Side-chain changes in a nanobody against the PC4 C-terminal domain

The nanobody covers a patch of β-strands and adjoining loops on its target, a transcriptional coactivator p15 (PC4) C-terminal domain-containing protein from Pancrustacea. The strands present valine, leucine and threonine side chains, alongside a glutamine, a glycine-containing loop and several charged residues. All structures and binding effects described here are inferred by computation, and none is measured.

Target sequence: MPCQGLERNPPAEKKAKMADRTNDKEPTWVLQGKKLLKVREFKGKVYVDIREFYEKNGELLPGKKGISLTPEQWRKLLSVGEEVNETVSSMC

Starting nanobody sequence: QVQLQESGGGLVQPGGSLRLSCAASGFTFGVLQESWVRQAPGEGREWVSDIDVRTGTKFYADSVKGRFTIARDNVKNTLYLLMDSLKSDDTAVYYCARIALYVAGGETSVKLHWGQGTQVTVSS

Predicted complex (target, then binder):
């Protein structure tokens, strides 16, 4: 039973459009704690950045631990998501 | 200006229950995550529970799973932590925290706001 806490709150996913949305400049999601997912444009290319952030003077700044994915890599990640989830569950 | 104020802490016996509240004032948009974070004396901060404001997805640390419940009342702009089956190891100052996105002058920043904290003491 060590991997408890994978439960979801399904009703929230069916709600209408979100009340809080990121500004158009740098869409951001929080995965957990200070681990953020950002969609960023850099030199004309789009990246999905998943990274630990650290606090400095009330701001969260990007840390050294993380990865930037191309859109193709992100889509590949999504394509294996169900199988990865099943594997995670079997190891709990 | 975001201001967060916790309440509901106190002294409780092992096995008891408490409900913590965090009232937020100020802006209510740009918020990505609200959280309960605790700090016991001489220890670091432990992220106990999070709620993703956009999806409602919840997280619980292993130390509290099955015993604590995070909830949000959008009408009252208030975050709750329902704590059941309390143990001495749960003794700590509990803070609410808010991660929000700000845009100024074309620049985006992410800020972490802390409440004042409320003491929870579990002792026989």
């Amino acid at each position: 039973m060590p991997c408890q806490g994978l439960e979801r709150n399904p009703p929230a996913e069916k709600k209408a459009k979100m009340a809080d949305r990121t500004n158009d400049k740098e869409p951001t999601w929080v995965l957990q704690g200070k681990k953020l997912l950002k969609v960023r444009e850099f030199k004309g290319k789009v990246y999905v950045d998943i990274r630990e952030f650290y606090e400095k003077n009330g701001e969260l700044l990007p840390g050294k631990k993380g990865i930037s994915l191309t859109p193709e890599q992100w889509r590949k990640l999504l394509s294996v998501g169900e199988e990865v989830n099943e594997t995670v569950s079997s190891m709990c | 200006q975001v201001q967060l104020q916790e309440s509901g802490g106190g002294l409780v016996q092992p096995g008891g229950s408490l409900r913590l509240s965090c009232a937020a004032s100020g802006f209510t948009f740009g918020v990505l995550q609200e959280s309960w974070v605790r700090q016991a004396p001489g220890e670091g901060r432990e992220w106990v529970s999070d709620i993703d404001v956009r999806t409602g997805t919840k997280f619980y640390a292993d130390s509290v799973k099955g015993r604590f419940t995070i909830a949000r009342d959008n009408v009252k702009n208030t975050l709750y932590l329902l704590m059941d089956s309390l143990k001495s190891d749960d003794t700590a100052v509990y803070y609410c925290a808010r991660i929000a996105l700000y845009v100024a002058g074309g620049e985006t920043s992410v800020k972490l706001h802390w409440g004042q904290g409320t003491q929870v003491t579990v002792s026989s």

Residues are numbered sequentially along each chain, without an antibody numbering scheme. In the starting model, the binder's CDR1 loop lies over target Thr28 and Val30, CDR2 meets target Gln32 and Gly33, and CDR3 reaches across to target Leu36 and Leu60. The framework also takes part: binder Trp47 rests against target Gly33 and Lys34, and binder Trp114 hydrogen-bonds to target Glu55. Each design below is made from the best design so far and ranked against it.

The first design combines L32Q, D52K and I99L, which together appear strongly detrimental to predicted binding. Beforehand, binder Leu32 sits against target Thr28 and Val30, binder Ile99 spans target Val30 and Leu60, and binder Asp52 only grazes that valine. The variant has no reliable pose, so its contacts are unknown. Bringing an amide and a long charged side chain near the valine may spoil its nonpolar cover, but the three effects cannot be separated.

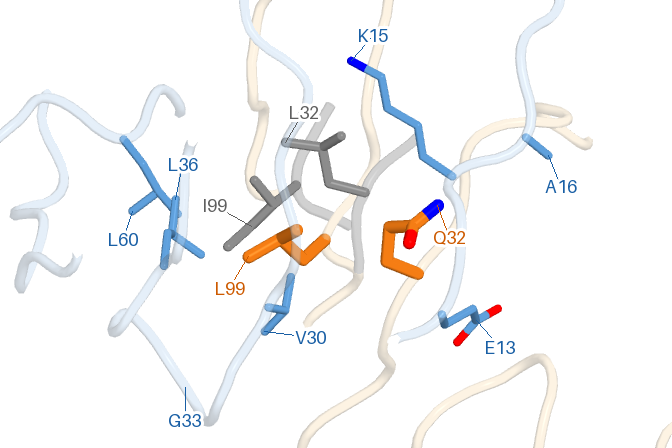
I99L and L32Q are shown with target Val30, Leu36 and Leu60, with old side chains in gray, new ones in orange and target residues in blue. Each close-up shows one of several predicted models, with close polar atoms joined by dashes; the discussion ignores those that don't recur across predictions.

For Q33F, D52I and T108N, the predicted change in binding is a large decrease. Binder Gln33 originally touches target Val30 and hydrogen-bonds to the backbone of target Gly33, while binder Thr108 lies against target Glu26. Phenylalanine cannot make that hydrogen bond and needs more room. This is one possible cause, though the variant cannot be placed on the target with confidence.

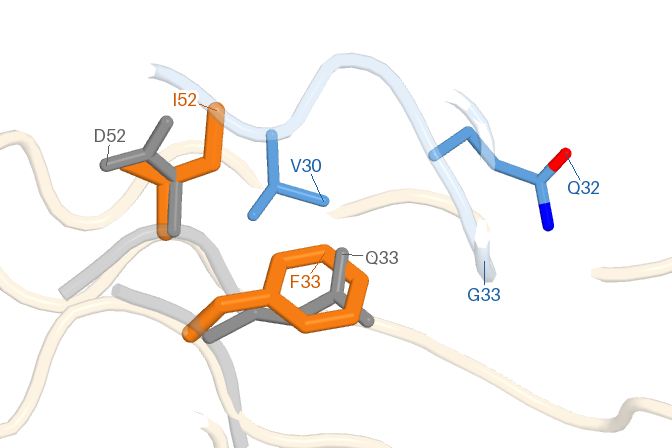
Q33F and D52I are laid onto the earlier design's pose beside target Val30, Gln32 and Gly33.

With Q33L alone, the design is modelled as a severely compromised binder. No dependable pose emerges, but here the loss belongs to a single substitution. Leucine is close to glutamine in size and might seem a natural partner for target Val30. Its forked, nonpolar end may instead fit poorly beside the polar backbone of target Gly33.

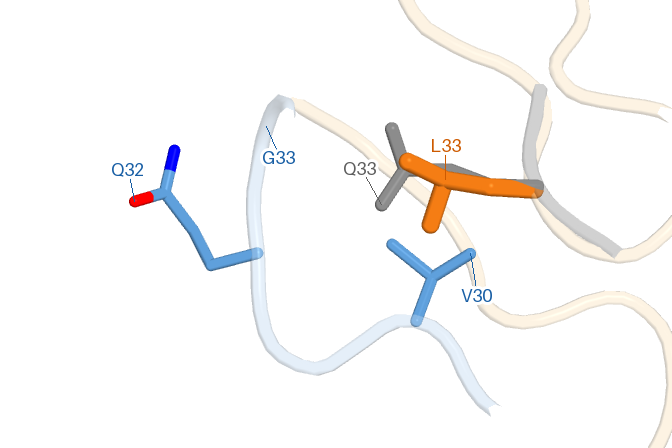
Q33L is superimposed on the earlier design's pose, with target Val30, Gln32 and Gly33.

The set Q33F, T57F and K58L appears detrimental to predicted binding. In the starting binder, Thr57 has no steady target contact and Lys58 only brushes target Glu7, leaving Gln33 as the one well-engaged residue replaced. Suspicion therefore falls on the phenylalanine at position 33, although the variant's placement is too uncertain to confirm it.

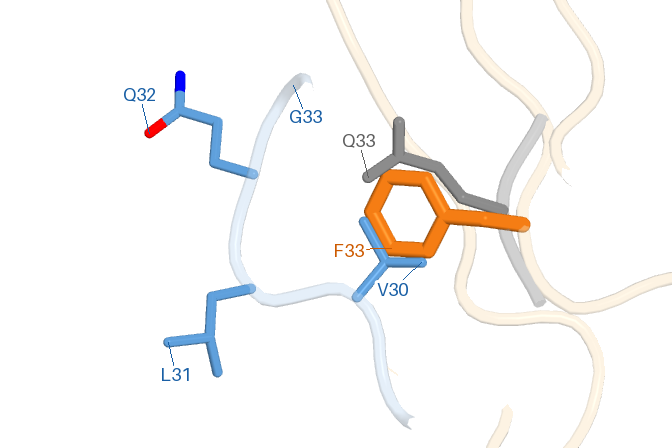
Q33F is shown with target Val30, Leu31, Gln32 and Gly33.

Computed binding falls sharply with D50S, I99V and L101I. Binder Asp50 normally hydrogen-bonds to target Gln32 and the backbone of target Gly33, and serine may be too short to do the same. Valine trims binder Ile99, while isoleucine moves the branch point of binder Leu101, which lies on target Thr28. Any of these could loosen the fit, and there is no trustworthy pose to distinguish them.

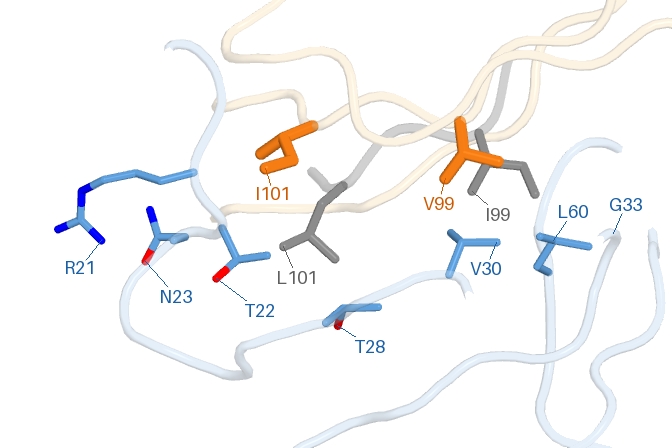
I99V and L101I are laid onto the earlier design's pose near target Thr28, Val30 and Leu60.

Variant L112H behaves in the model as a much poorer binder, with no settled position on the target. Binder Leu112 had rested against target Glu55 and Leu60, with its backbone hydrogen-bonded to that of target Gly58. Histidine has the same backbone but a flat, polar ring. The result suggests that side-chain packing helps hold this stretch of CDR3 where the backbones can pair.

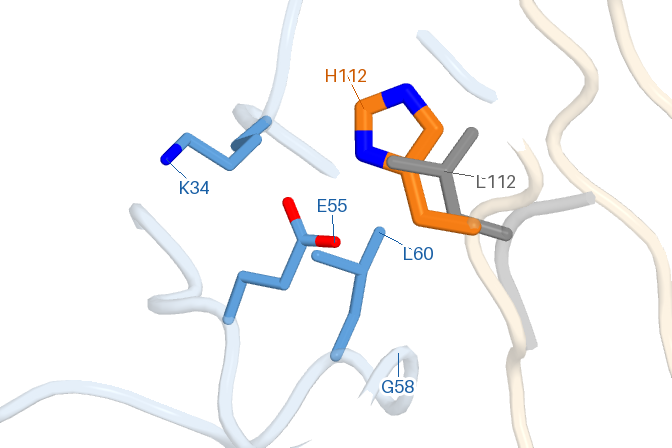
L112H is shown with target Glu55, Gly58 and Leu60.

V110F appears harmful to predicted binding. Binder Val110 nestles against target Leu36 and Leu60 and shares a backbone hydrogen bond with the latter. The variant gives no reliable geometry. Since phenylalanine is also hydrophobic, size or shape is the likelier problem: a large ring could hold the two backbones apart.

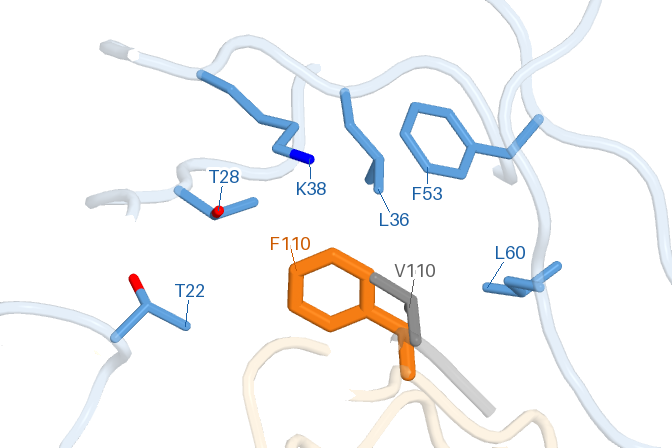
V110F is shown with target Leu36, Lys38, Phe53 and Leu60.

For F29Y, the predicted change in binding is essentially none. Neither ring at binder position 29 makes steady contact with the target, so the added hydroxyl has no evident partner there. Binder Trp114 gains some packing against target Glu55 without altering the ranking, and the substitution is not kept.

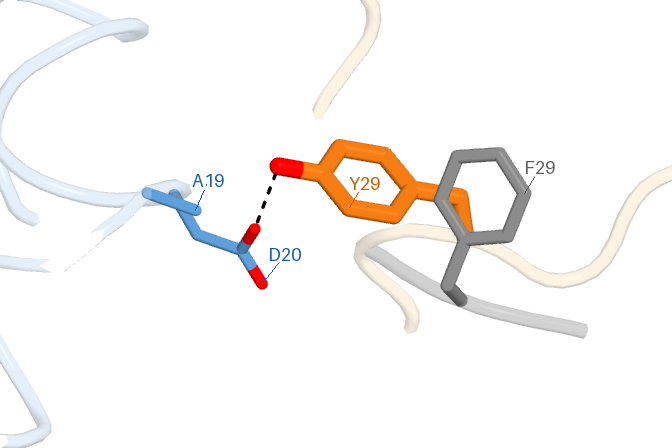
F29Y is shown with target Ala19 and Asp20, with the old binder laid onto the new pose.

The design carrying D50H, T57E and L101T is modelled as a greatly weakened binder and has no convincing pose. Histidine puts a ring where binder Asp50 hydrogen-bonded to target Gln32 and Gly33. Threonine shortens the side chain that reached target Thr28, and glutamate adds charge at a position without steady contact. Both designs that replace binder Asp50 fare badly, which hints at its importance without isolating it.

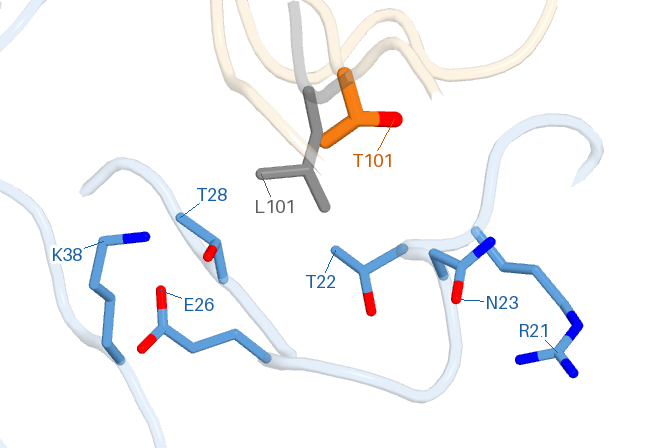
L101T is laid onto the earlier design's pose near target Arg21, Glu26 and Thr28.

Q33T appears beneficial to predicted binding, and this becomes the best design so far. Binder Thr33 keeps the contact with target Val30 but gives up glutamine's hydrogen bond to target Gly33. That bond is evidently dispensable, so its loss alone cannot explain the leucine result. A reading that fits all the residues tried is that this site prefers a compact side chain and tolerates a flexible polar one better than nonpolar bulk.

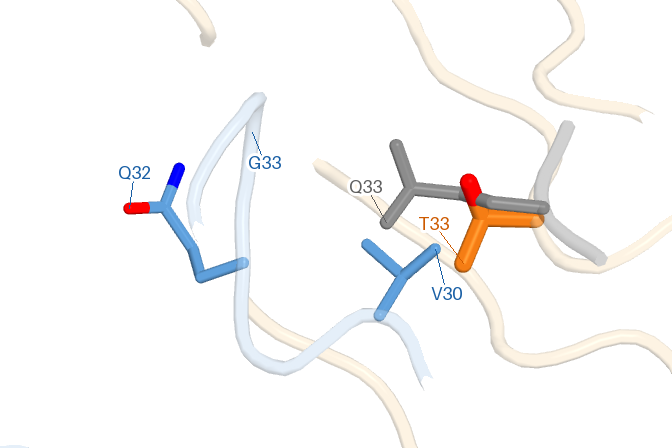
Q33T is shown with target Val30, Gln32 and Gly33.

Adding F29N, L32V and T108S gives a decrease in computed binding. Binder Val32 touches target Arg21 and Thr28 but no longer reaches Val30 as leucine did. Binder Thr108, which in the best design so far packs against and hydrogen-bonds to target Asp24, becomes a serine that scarcely meets it. Binder Asn29 gains only a glancing contact with target Asp20. The pose also shifts, parting binder Ser109 from target Glu59 and breaking the hydrogen bond between binder Asp50 and target Gln32. Small local changes can thus disturb distant contacts.

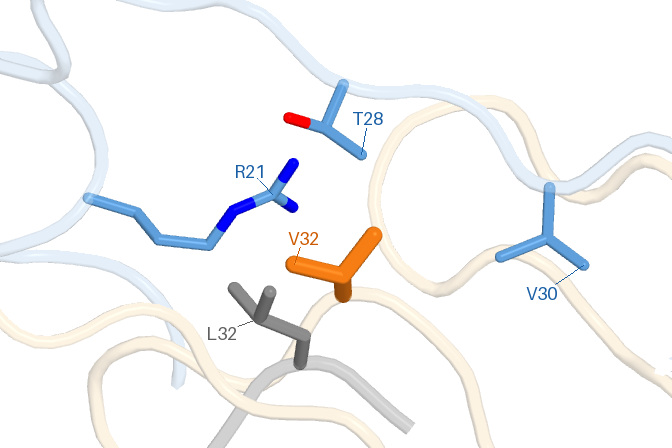
L32V is shown with target Arg21, Thr28 and Val30.

The variant with T57F, V103T and E107R behaves in the model as an improved binder, and all three substitutions are carried forward with Q33T. Binder Phe57 now lies against target Asn9, where threonine had no steady contact. Binder positions 103 and 107 have no lasting target contact before or after. The ring's added reach is the most visible explanation, though no design tests it alone. T57F also occurred earlier with Q33F and K58L, where its companions may have masked a benefit.

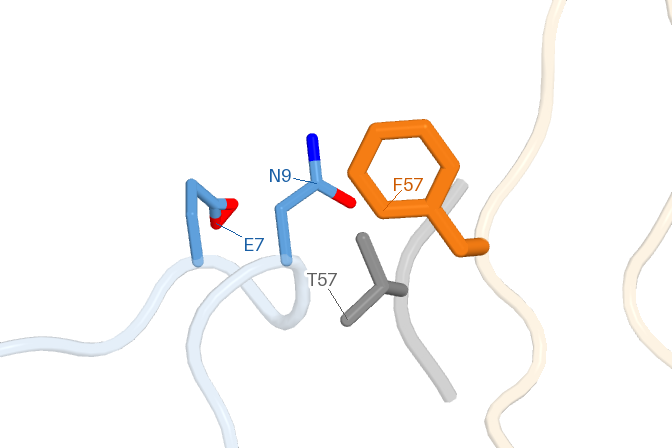
T57F is shown with target Glu7 and Asn9.

Together, F59I, I99L and T103A appear highly detrimental to predicted binding. Binder Ile59 still meets target Gln32, binder Leu99 still spans target Val30 and Leu60, and binder position 103 remains unengaged. Elsewhere, binder Leu101 loses its contact with target Thr28, while binder Asp50 gains packing against target Gln32. These modest differences do not explain so large a loss.

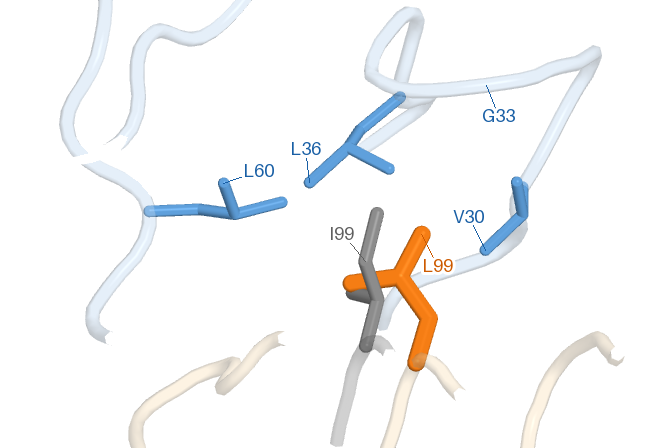
I99L is shown with target Val30, Gly33, Leu36 and Leu60.

For G56Q, T108Y and V110K, the expected change in binding is a steep decrease, and the variant cannot be positioned reliably. In the best design so far, binder Gly56 has no steady contact and binder Thr108 only skims target Lys25 and Glu26. Binder Val110, however, sits against target Leu36 and Leu60, an unfavorable setting for a long, charged lysine. Along with V110F, this suggests a need for a small nonpolar side chain, though the tyrosine may also contribute.

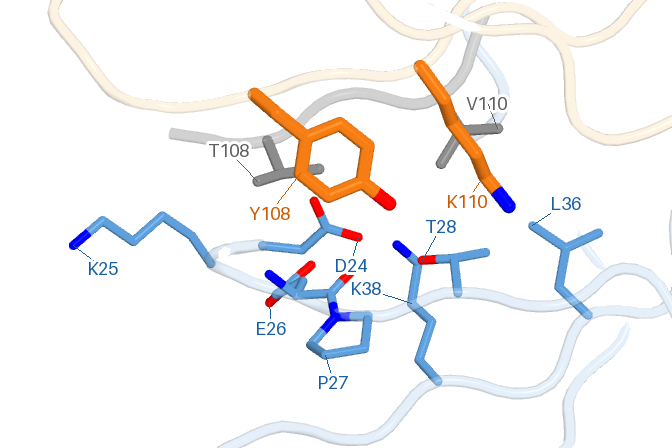
V110K and T108Y are laid onto the earlier design's pose near target Lys25, Glu26, Leu36 and Lys38.

Variant D52Y is modelled as a compromised binder. Tyrosine settles against target Val30, which binder Asp52 hardly reached, but binder Ile99 loses its own contact with that valine. The ring may be displacing a better-fitting partner, which is why a new contact has to be weighed against what its neighbors give up.

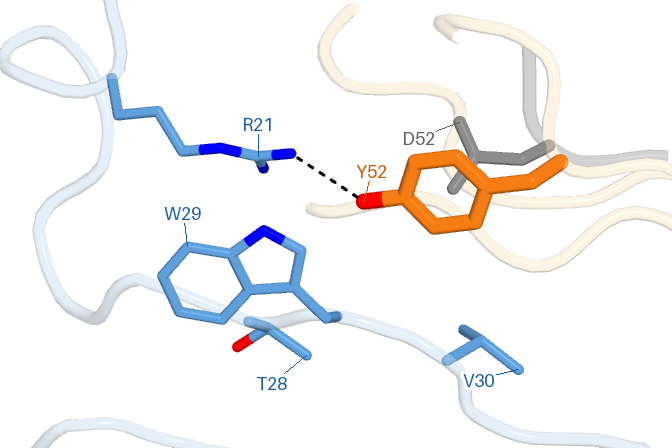
D52Y is shown with target Arg21, Thr28, Trp29 and Val30.

L101N appears inconsequential for predicted binding. Binder position 101 exchanges packing against target Thr28 for a hydrogen bond to target Asp24, and binder Val110 loses contact with target Leu36. The polar gain may roughly offset the lost packing. The best design so far retains leucine.

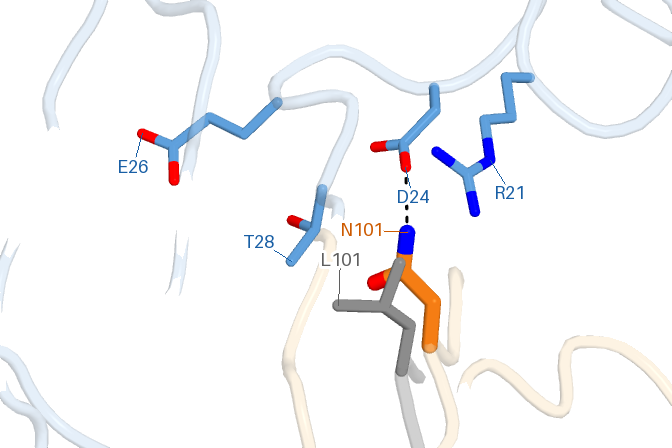
L101N is shown with target Arg21, Asp24, Glu26 and Thr28.

For G56Q alone, computed binding is about unchanged, and the substitution is not kept. Binder Gln56 just brushes target Asn9 and Pro10, where glycine made no steady contact. This tolerance suggests that the earlier loss with G56Q, T108Y and V110K came mainly from one or both of the CDR3 substitutions.

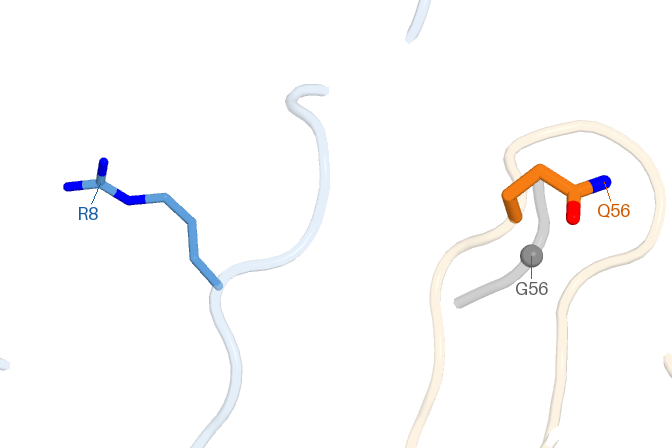
G56Q is shown with target Arg8.

The best design overall carries Q33T, T57F, V103T and E107R. Its predicted binding ranks far above that of the starting design, and its modelled interface is moderately confident.

Final nanobody sequence: QVQLQESGGGLVQPGGSLRLSCAASGFTFGVLTESWVRQAPGEGREWVSDIDVRTGFKFYADSVKGRFTIARDNVKNTLYLLMDSLKSDDTAVYYCARIALYTAGGRTSVKLHWGQGTQVTVSS

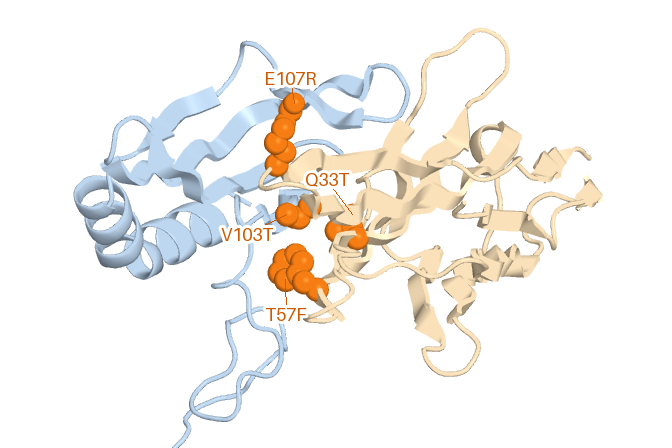
The whole final complex is shown with the target in pale blue, the binder in pale orange and the side chains that differ from the start as orange spheres.

The predictions favor a binder that covers target Thr28, Val30, Leu36 and Leu60 with closely fitting, modestly sized side chains. Binder Leu32, Thr33 and Ile99 gather around the valine, while binder Val110 and Leu112 combine nonpolar packing with backbone hydrogen bonds to target Leu60 and Gly58. Single substitutions give the clearest support to a compact threonine at 33, a small hydrophobe at 110 and an aliphatic side chain at 112. Evidence from combined substitutions favors keeping binder Leu32 and Ile99, Asp50 for its hydrogen bonds to target Gln32 and Gly33, and the rings of Phe57 and Phe59 against target Asn9 and Gln32.

Binder positions 29, 56 and 101 allow some freedom, accepting tyrosine, glutamine and asparagine respectively with little computed effect. The predictions disfavor nonpolar bulk at 33, tyrosine at 52, histidine at 112, and a large ring or probably a charge at 110. At the center of this surface, they reward a side chain's fit more than added size or hydrophobicity.